Substitutions in a nanobody against the thioesterase YigI

A surface of strands and loops rich in glutamate, lysine and arginine is well served by water, so a binder must replace the polar contacts it displaces while covering what nonpolar surface there is. This site on the bacterial medium/long-chain acyl-CoA thioesterase YigI posed that problem to a nanobody. Every structure and binding outcome below came from computation rather than measurement.

Target sequence: MRQQEPGHKSQTDIDTRLEIVREVHGRLPFNQFLGLKVEHLRTDSAAYSFSMKDVLLGNSTRRMLHGGVISAVLDAIGGIAATASAMERLHDADREEIVRRIARMGTIDMRVDYLRPGSGERFLATATMLRTGSKVAVARMELKNEEGLLIAVGMGAFLIG

Starting nanobody: QVQLQESGGGLVQAGGSLRLSCTVSGRTDSTDSLGWFRQAAGKGREFVAAMRWSTGKTYHTDSVKGRFTISKDSAKNTMYLQMNSLKPEDTAVYYCAHISWLSMSNGEYYVDNWGQGTQVTVSS

Backbone model:
Amino acid sequence: MRQQEPGHKSQTDIDTRLEIVREVHGRLPFNQFLGLKVEHLRTDSAAYSFSMKDVLLGNSTRRMLHGGVISAVLDAIGGIAATASAMERLHDADREEIVRRIARMGTIDMRVDYLRPGSGERFLATATMLRTGSKVAVARMELKNEEGLLIAVGMGAFLIG
Amino acid sequence: QVQLQESGGGLVQAGGSLRLSCTVSGRTDSTDSLGWFRQAAGKGREFVAAMRWSTGKTYHTDSVKGRFTISKDSAKNTMYLQMNSLKPEDTAVYYCAHISWLSMSNGEYYVDNWGQGTQVTVSS
């Protein structure tokens, strides 16, 4: 998709703004390390999938995800969902401004409930937006494996403005 | 990007058999799934069967269970759908799909690439 010229401000449509979000988050080295693949990205929800890798294990004997990996994945899906939700209001922004605004977004806080062991070969993390205000967005996040096991849930508040 | 090419469609009498093939290239994730979907005229595309490539575990929709078998030849990067005891309601365009996520518990899936499709027509 062709981007507008550098340094020239013009309005962008929502699909373009969401593509910018996907690009910026896809370049984050930690997200690449986790192997996160965007399965969908909407202003009210998002999903990442990823595969088990040895470096993600917290229990090598039972091949279970490290609890810190679970938390990092929930933070990542909540963050991209909150970022995407903020795009709905940015119809006056060009690519440069959107990238700058994304750079200032971040997690305020997050709670994780670890419900079951992080077993499996492939995982889906999802986030649903509960509220997108002018400065703060709130999301509910879940992590499941390929067999439908609900591994963890979380709630997060994200700075977006 | 994963590339998919179907073959093996055609016209067959009810009760007959066909085998569909899907040649795959460009796969980079060994935990992905490949599957078959079909689309009858005037209807949406529906899930038929899938296989997790790494384990060979297979999943079939209820209407084809026992009649259709999904299998693979890893050396040829080819997935097959053996369709037996064909019925006129199996008439559809059959699509090979690369499935980046498939839930065993609720049937939720994400397809990130489709083949071009092959027509299967079952005459009564």
């Amino acid at each position: 998709m062709r981007q507008q010229e550098p340094g020239h401000k013009s309005q962008t449509d929502i699909d373009t703004r969401l593509e910018i979000v996907r690009e910026v988050h896809g370049r984050l080295p930690f997200n690449q390390f986790l192997g996160l693949k965007v399965e969908h990205l909407r202003t009210d929800s998002a999903a990442y999938s990823f595969s088990m890798k040895d470096v993600l294990l917290g229990n090598s004997t039972r091949r279970m995800l490290h609890g810190g990996v679970i938390s990092a994945v929930l933070d990542a899906i909540g963050g991209i969902a909150a970022t995407a939700s903020a795009m709905e209001r940015l119809h006056d922004a060009d690519r440069e401004e959107i990238v700058r605004r994304i750079a200032r977004m971040g997690t305020i806080d997050m709670r994780v409930d670890y419900l079951r062991p992080g077993s499996g070969e492939r995982f889906l993390a999802t986030a649903t937006m509960l509220r997108t205000g002018s400065k703060v967005a709130v999301a509910r996040m879940e992590l499941k494996n390929e067999e439908g096991l609900l591994i963890a849930v979380g709630m997060g508040a994200f700075l977006i403005g | 990007q994963v590339q998919l090419q179907e073959s093996g469609g055609g016209l067959v009498q009810a009760g007959g058999s066909l085998r569909l093939s899907c040649t795959v290239s460009g796969r980079t994730d060994s935990t992905d799934s490949l599957g078959w979907f079909r689309q009858a005229a005037g209807k949406g595309r529906e899930f038929v069967a899938a296989m997790r490539w790494s384990t060979g575990k297979t999943y079939h929709t209820d209407s084809v269970k026992g009649r259709f078998t999904i299998s693979k030849d890893s050396a040829k990067n080819t997935m097959y759908l053996q369709m037996n005891s064909l019925k006129p309601e199996d008439t559809a365009v059959y699509y090979c799909a690369h499935i980046s996520w498939l839930s065993m518990s609720n049937g939720e899936y994400y397809v990130d690439n489709w083949g071009q499709g092959t027509q299967v027509t079952v005459s009564s």

Numbering is sequential along each chain, not an antibody scheme. In the starting binder's CDR3 loop, Trp101 lay against target Arg122, Phe123, Leu124, Asn145 and Glu146, while Ser100, Tyr110 and Asp112 together covered target Lys37, Glu39 and His40. CDR1 met target Ser51 and Arg122, and CDR2 met target Glu146 and Glu147. Each trial modified the best design so far, called the parent sequence, and only improvements were carried forward.

In trial 1, with Lys57Arg, Ser100Gly and Trp101Phe applied, the parent sequence remained by far the better predicted binder. The variant could not be placed reliably. Binder Lys57 had formed a salt bridge with target Glu147, and Ser100 had hydrogen-bonded to target Glu39. Glycine removed a hydroxyl and phenylalanine shrank a ring, but no single substitution could be blamed.

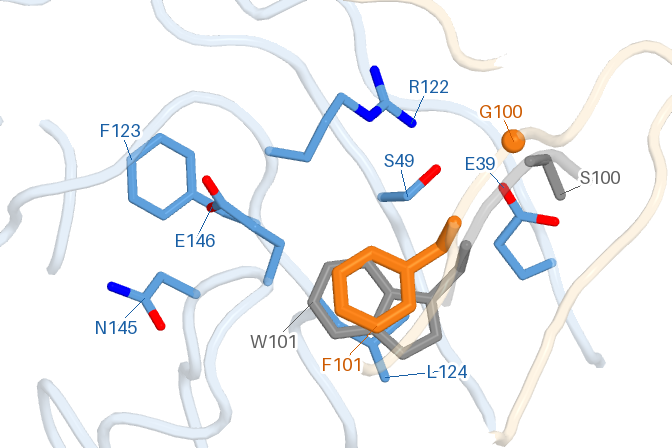
Trp101Phe and Ser100Gly near target Glu39, Arg122 and Leu124, with old side chains gray, new ones orange and target residues blue. Only one of the repeated predictions is pictured each time, with dashes for its possible hydrogen bonds; the text counts only contacts that most of the models share.

Trial 2 compared Asp29Glu, Arg52Ile and Tyr110Lys with the parent sequence, and predicted binding was far worse. No dependable arrangement emerged. Binder Asp29 had paired with target Arg122, Arg52 had rested on target Glu146, and Tyr110 had covered target Glu39, His40 and Leu124. Disturbing any of these could have been responsible.

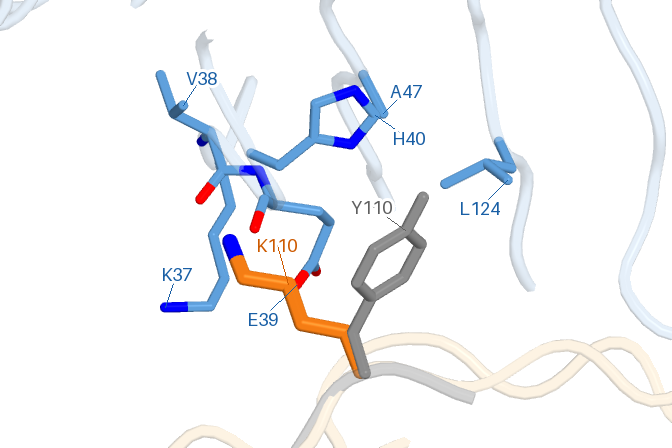
Tyr110Lys, laid onto the earlier design's pose, near target Glu39, His40 and Leu124.

In trial 3, Trp101Phe, Met104Ile and Ser105Arg made predicted binding little different and were not kept. Binder Phe101 retained all of tryptophan's packing partners and added target Ser49, suggesting that a smaller aromatic ring could serve. Binder position 104 lost its backbone hydrogen bond to target Glu146, while Arg105 settled against target Glu147, so gains and losses may have cancelled.

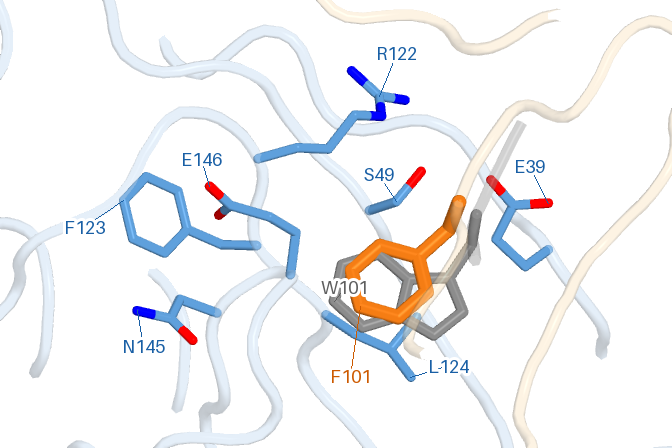
Trp101Phe beside target Ser49, Arg122, Phe123 and Leu124.

Owing to Trp101Met in trial 4, the modelled complex weakened greatly, and its geometry became uncertain. Methionine is hydrophobic but flexible, and probably could not replace a flat ring spread across target Leu124 and its neighbours.

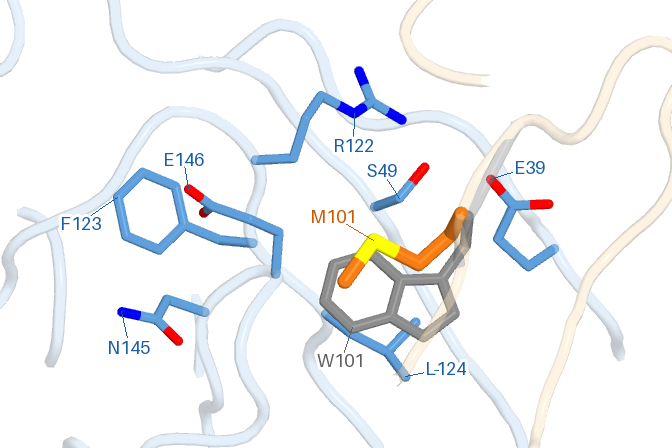
Trp101Met beside target Arg122, Leu124 and Glu146.

When trial 5 introduced Ser103Arg and Tyr110Ile, the parent sequence was predicted to bind much better. The variant's contacts could not be assigned. Binder Ser103 had only grazed target Glu146, whereas Tyr110 had hydrogen-bonded to target His40, which an isoleucine side chain cannot do. The bulky arginine may also have contributed.

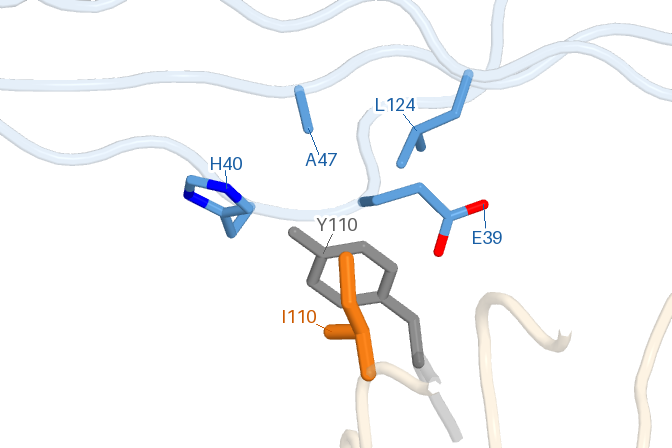
Tyr110Ile near target Glu39, His40 and Leu124.

Trial 6 set Leu102His against the parent sequence and gave far worse predicted binding, with no trustworthy placement. Binder Leu102 had scarcely touched target Glu146, so direct contacts did not explain the loss. A polar side chain may have unsettled the loop beside binder Trp101.

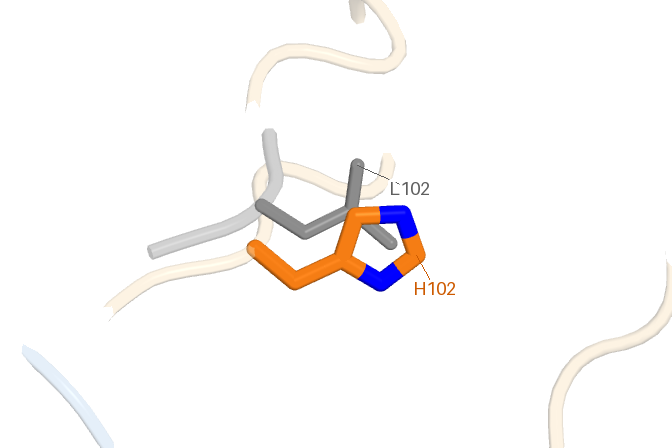
Leu102His, with no target residue close enough to be drawn.

In trial 7, Ile99Leu made predicted binding stronger and entered the parent sequence. Neither residue contacted the target steadily. Moving the side-chain branch away from the backbone may have helped CDR3 adopt its bound shape.

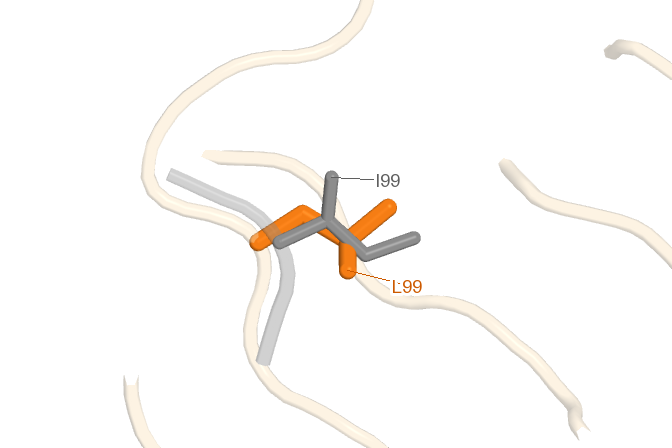
Ile99Leu, with no target residue within drawing range.

With Ser100Asn and Leu102Arg in trial 8, the modelled complex weakened sharply and had no reliable orientation. Binder Ser100 had fitted against target Lys37 while bonding to target Glu39 and, through the backbone, Arg122. Asparagine may have crowded this spot, or a charge at binder position 102 may have disturbed the loop.

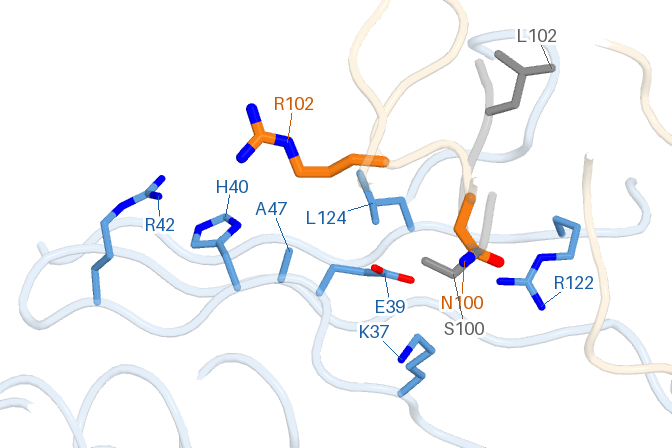
Ser100Asn and Leu102Arg, laid onto the earlier design's pose, with target Lys37, Glu39 and Arg122.

When trial 9 applied Tyr110Trp, the parent sequence stayed far ahead in predicted binding. The variant's position was unresolved. Binder Tyr110 had lain against target Glu39 and Leu124 and hydrogen-bonded to target His40. Aromatic character alone was apparently insufficient, perhaps because tryptophan is larger and lacks the hydroxyl.

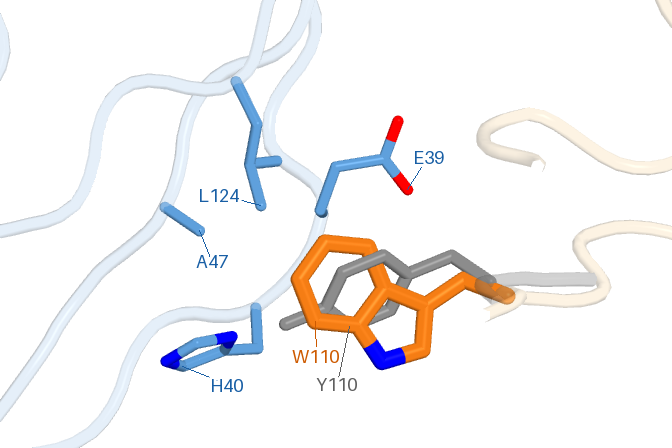
Tyr110Trp near target Glu39, His40 and Leu124.

Trial 10 compared Thr31Gly, Asp32Tyr and Leu102Phe with the parent sequence; predicted binding was better, and all three were kept. Binder Gly31 gave up most of threonine's packing against target Glu121 and Arg122, while binder Ser30 gained a backbone hydrogen bond to target Ser51. The new Tyr32 made no steady contact, and Phe102 only brushed target Glu146. Glycine may have let CDR1 resettle, although its effect was not isolated.

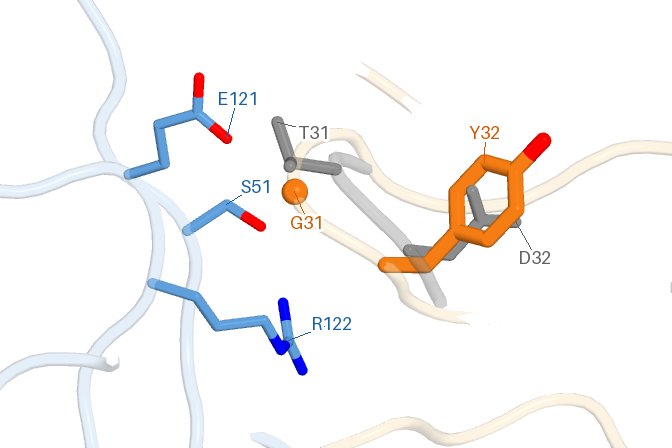
Thr31Gly and Asp32Tyr with target Ser51, Glu121 and Arg122.

In trial 11, Ser103Ile made predicted binding weaker. Serine had hardly met the target, whereas isoleucine packed against target Lys144 and Gly148. Binder Trp101 also reached that lysine, and binder Asp112 gained a salt bridge to target Lys37. However, binder Met104 lost its backbone hydrogen bond to target Glu146, which may have outweighed these gains.

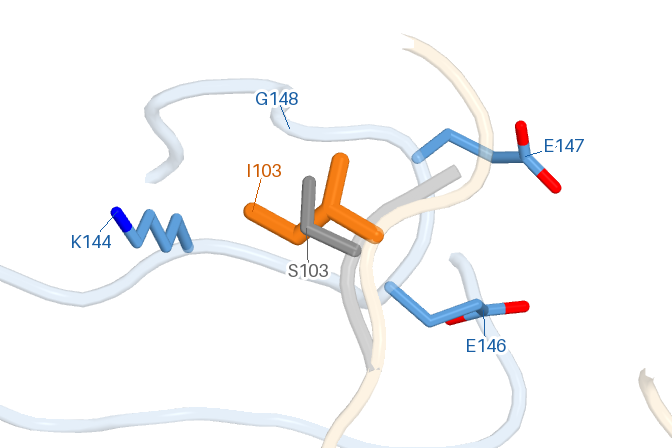
Ser103Ile near target Lys144, Glu146 and Gly148.

After Gly31Ser and Ser105Ala in trial 12, the modelled complex held about as before, and neither was kept. Target Ser51 exchanged its hydrogen bond with binder Ser30 for bonds with binder Asp29 and Ser31, apparently an even trade. Binder Ala105, like serine, only skimmed the target loop from Glu146 to Gly148.

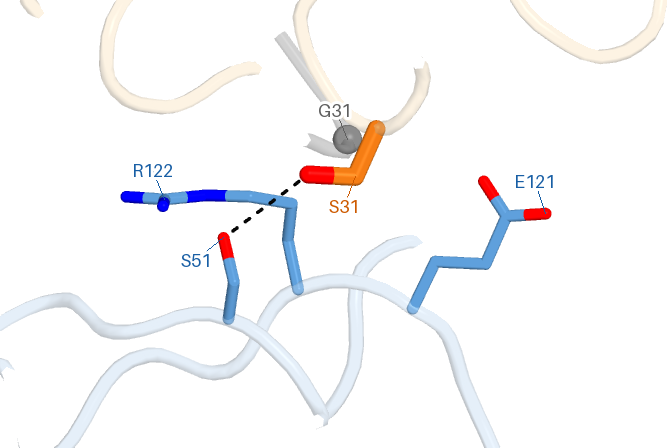
Gly31Ser near target Ser51, Glu121 and Arg122.

When trial 13 introduced Asp112Ser, the parent sequence was roughly matched in predicted binding and stayed in place. In this parent, Asp112 lay against target Lys37 without a salt bridge. Serine nearly lost that contact, suggesting it was worth little.

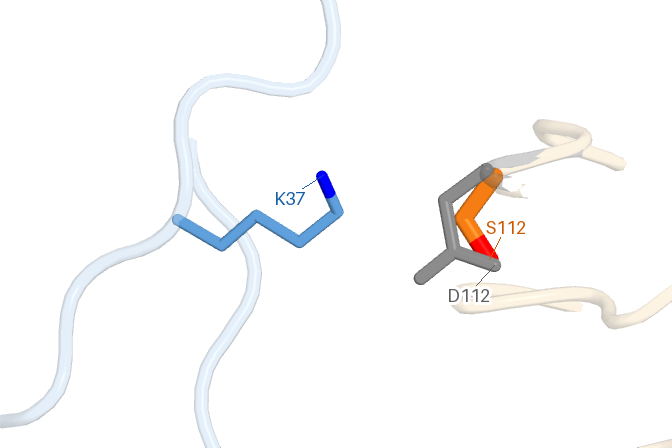
Asp112Ser beside target Lys37.

Trial 14 set Thr28Ile and Met104Phe against the parent sequence; predicted binding improved, and both were kept. Binder Phe104 preserved the backbone hydrogen bond to target Glu146 and shifted its packing there from target Glu147. Binder position 28 had no steady contact before or after. Elsewhere, binder Tyr32 came to rest on target Arg122, and binder Arg52 and Asp112 gained salt bridges to target Glu146 and Lys37, respectively, while binder Ser54 lost a hydrogen bond to target Glu121. The new ring may have seated CDR3 better, but neither substitution was tested alone.

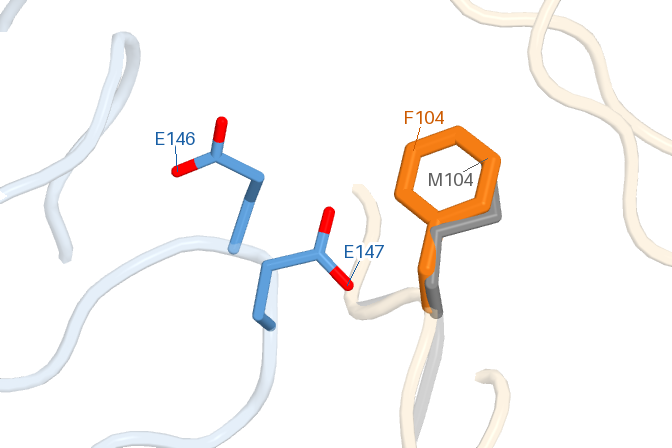
Met104Phe beside target Glu146 and Glu147.

In trial 15, Ser30Asn and Asp112Gly made no clear difference to predicted binding and were dropped. Binder position 30 lost its backbone hydrogen bond to target Ser51, and position 112 lost its salt bridge to target Lys37. Such polar contacts may add little where water can replace them.

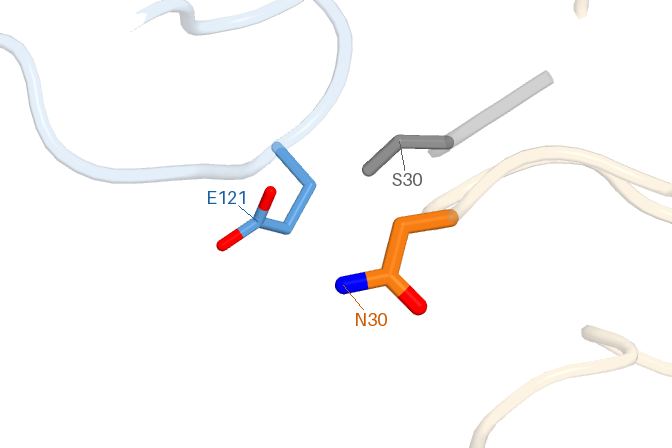
Ser30Asn beside target Glu121.

Owing to Trp101Met, applied to the updated parent sequence in trial 16, the modelled complex again weakened greatly. Methionine kept most of tryptophan's partners and added target Ser49, but lost target Asn145, and binder Ser30 lost its bond to target Ser51. Reaching similar residues was apparently no substitute for a broad, rigid ring.

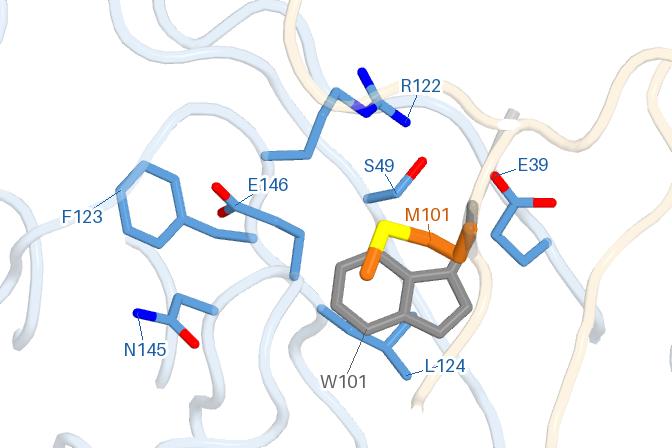
Trp101Met with target Ser49, Arg122, Leu124 and Asn145.

When trial 17 applied Ser103Ile, the parent sequence remained the better predicted binder. Isoleucine again reached target Lys144 and Gly148, binder Trp101 met that lysine, and binder Gly31 gained a backbone hydrogen bond to target Glu121. Binder Ser30 and Phe104 lost their backbone bonds to target Ser51 and Glu146, respectively. The repeated loss at target Glu146 suggested that the added bulk displaced the neighbouring binder backbone.

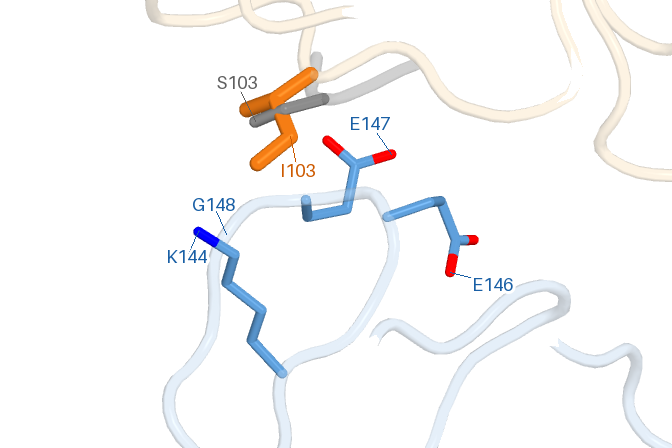
Ser103Ile with target Lys144, Glu146, Glu147 and Gly148.

The best design came from trial 14 and carried Thr28Ile, Thr31Gly, Asp32Tyr, Ile99Leu, Leu102Phe and Met104Phe. Its interface was modelled with confidence, and it was predicted to bind far better than the starting nanobody.

Final sequence: QVQLQESGGGLVQAGGSLRLSCTVSGRIDSGYSLGWFRQAAGKGREFVAAMRWSTGKTYHTDSVKGRFTISKDSAKNTMYLQMNSLKPEDTAVYYCAHLSWFSFSNGEYYVDNWGQGTQVTVSS

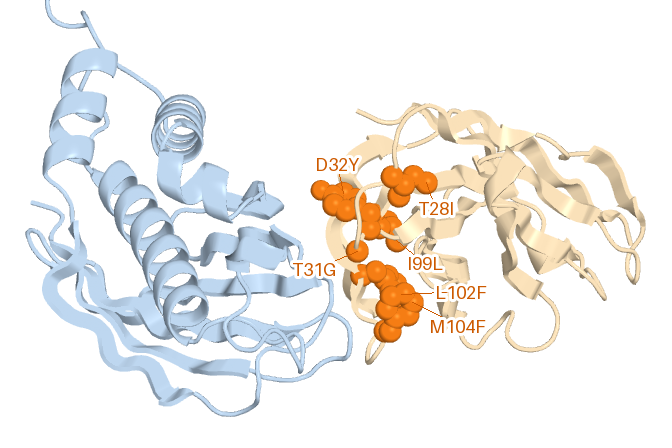
The whole final complex, with the target pale blue, the binder pale orange and side chains that differ from the start as orange spheres.

Overall, the predictions favored an interface carried by CDR3, with an aromatic ring at binder position 101 over target Arg122 to Leu124, and tyrosine at 110 beside target His40. They also favored keeping the small Ser100 against target Glu39, although it was never changed alone. Around this core they favored leucine at binder position 99, leucine or phenylalanine at 102, serine at 103, and phenylalanine at 104 (tested only alongside Thr28Ile) with its backbone bonded to target Glu146. Binder Arg52 and Lys57 complemented the target's acidic loop, while the contacts with target Ser51 and the salt bridge to target Lys37 tolerated change. The predictions disfavored methionine at binder position 101, histidine at 102, isoleucine at 103, and every variant that replaced Tyr110.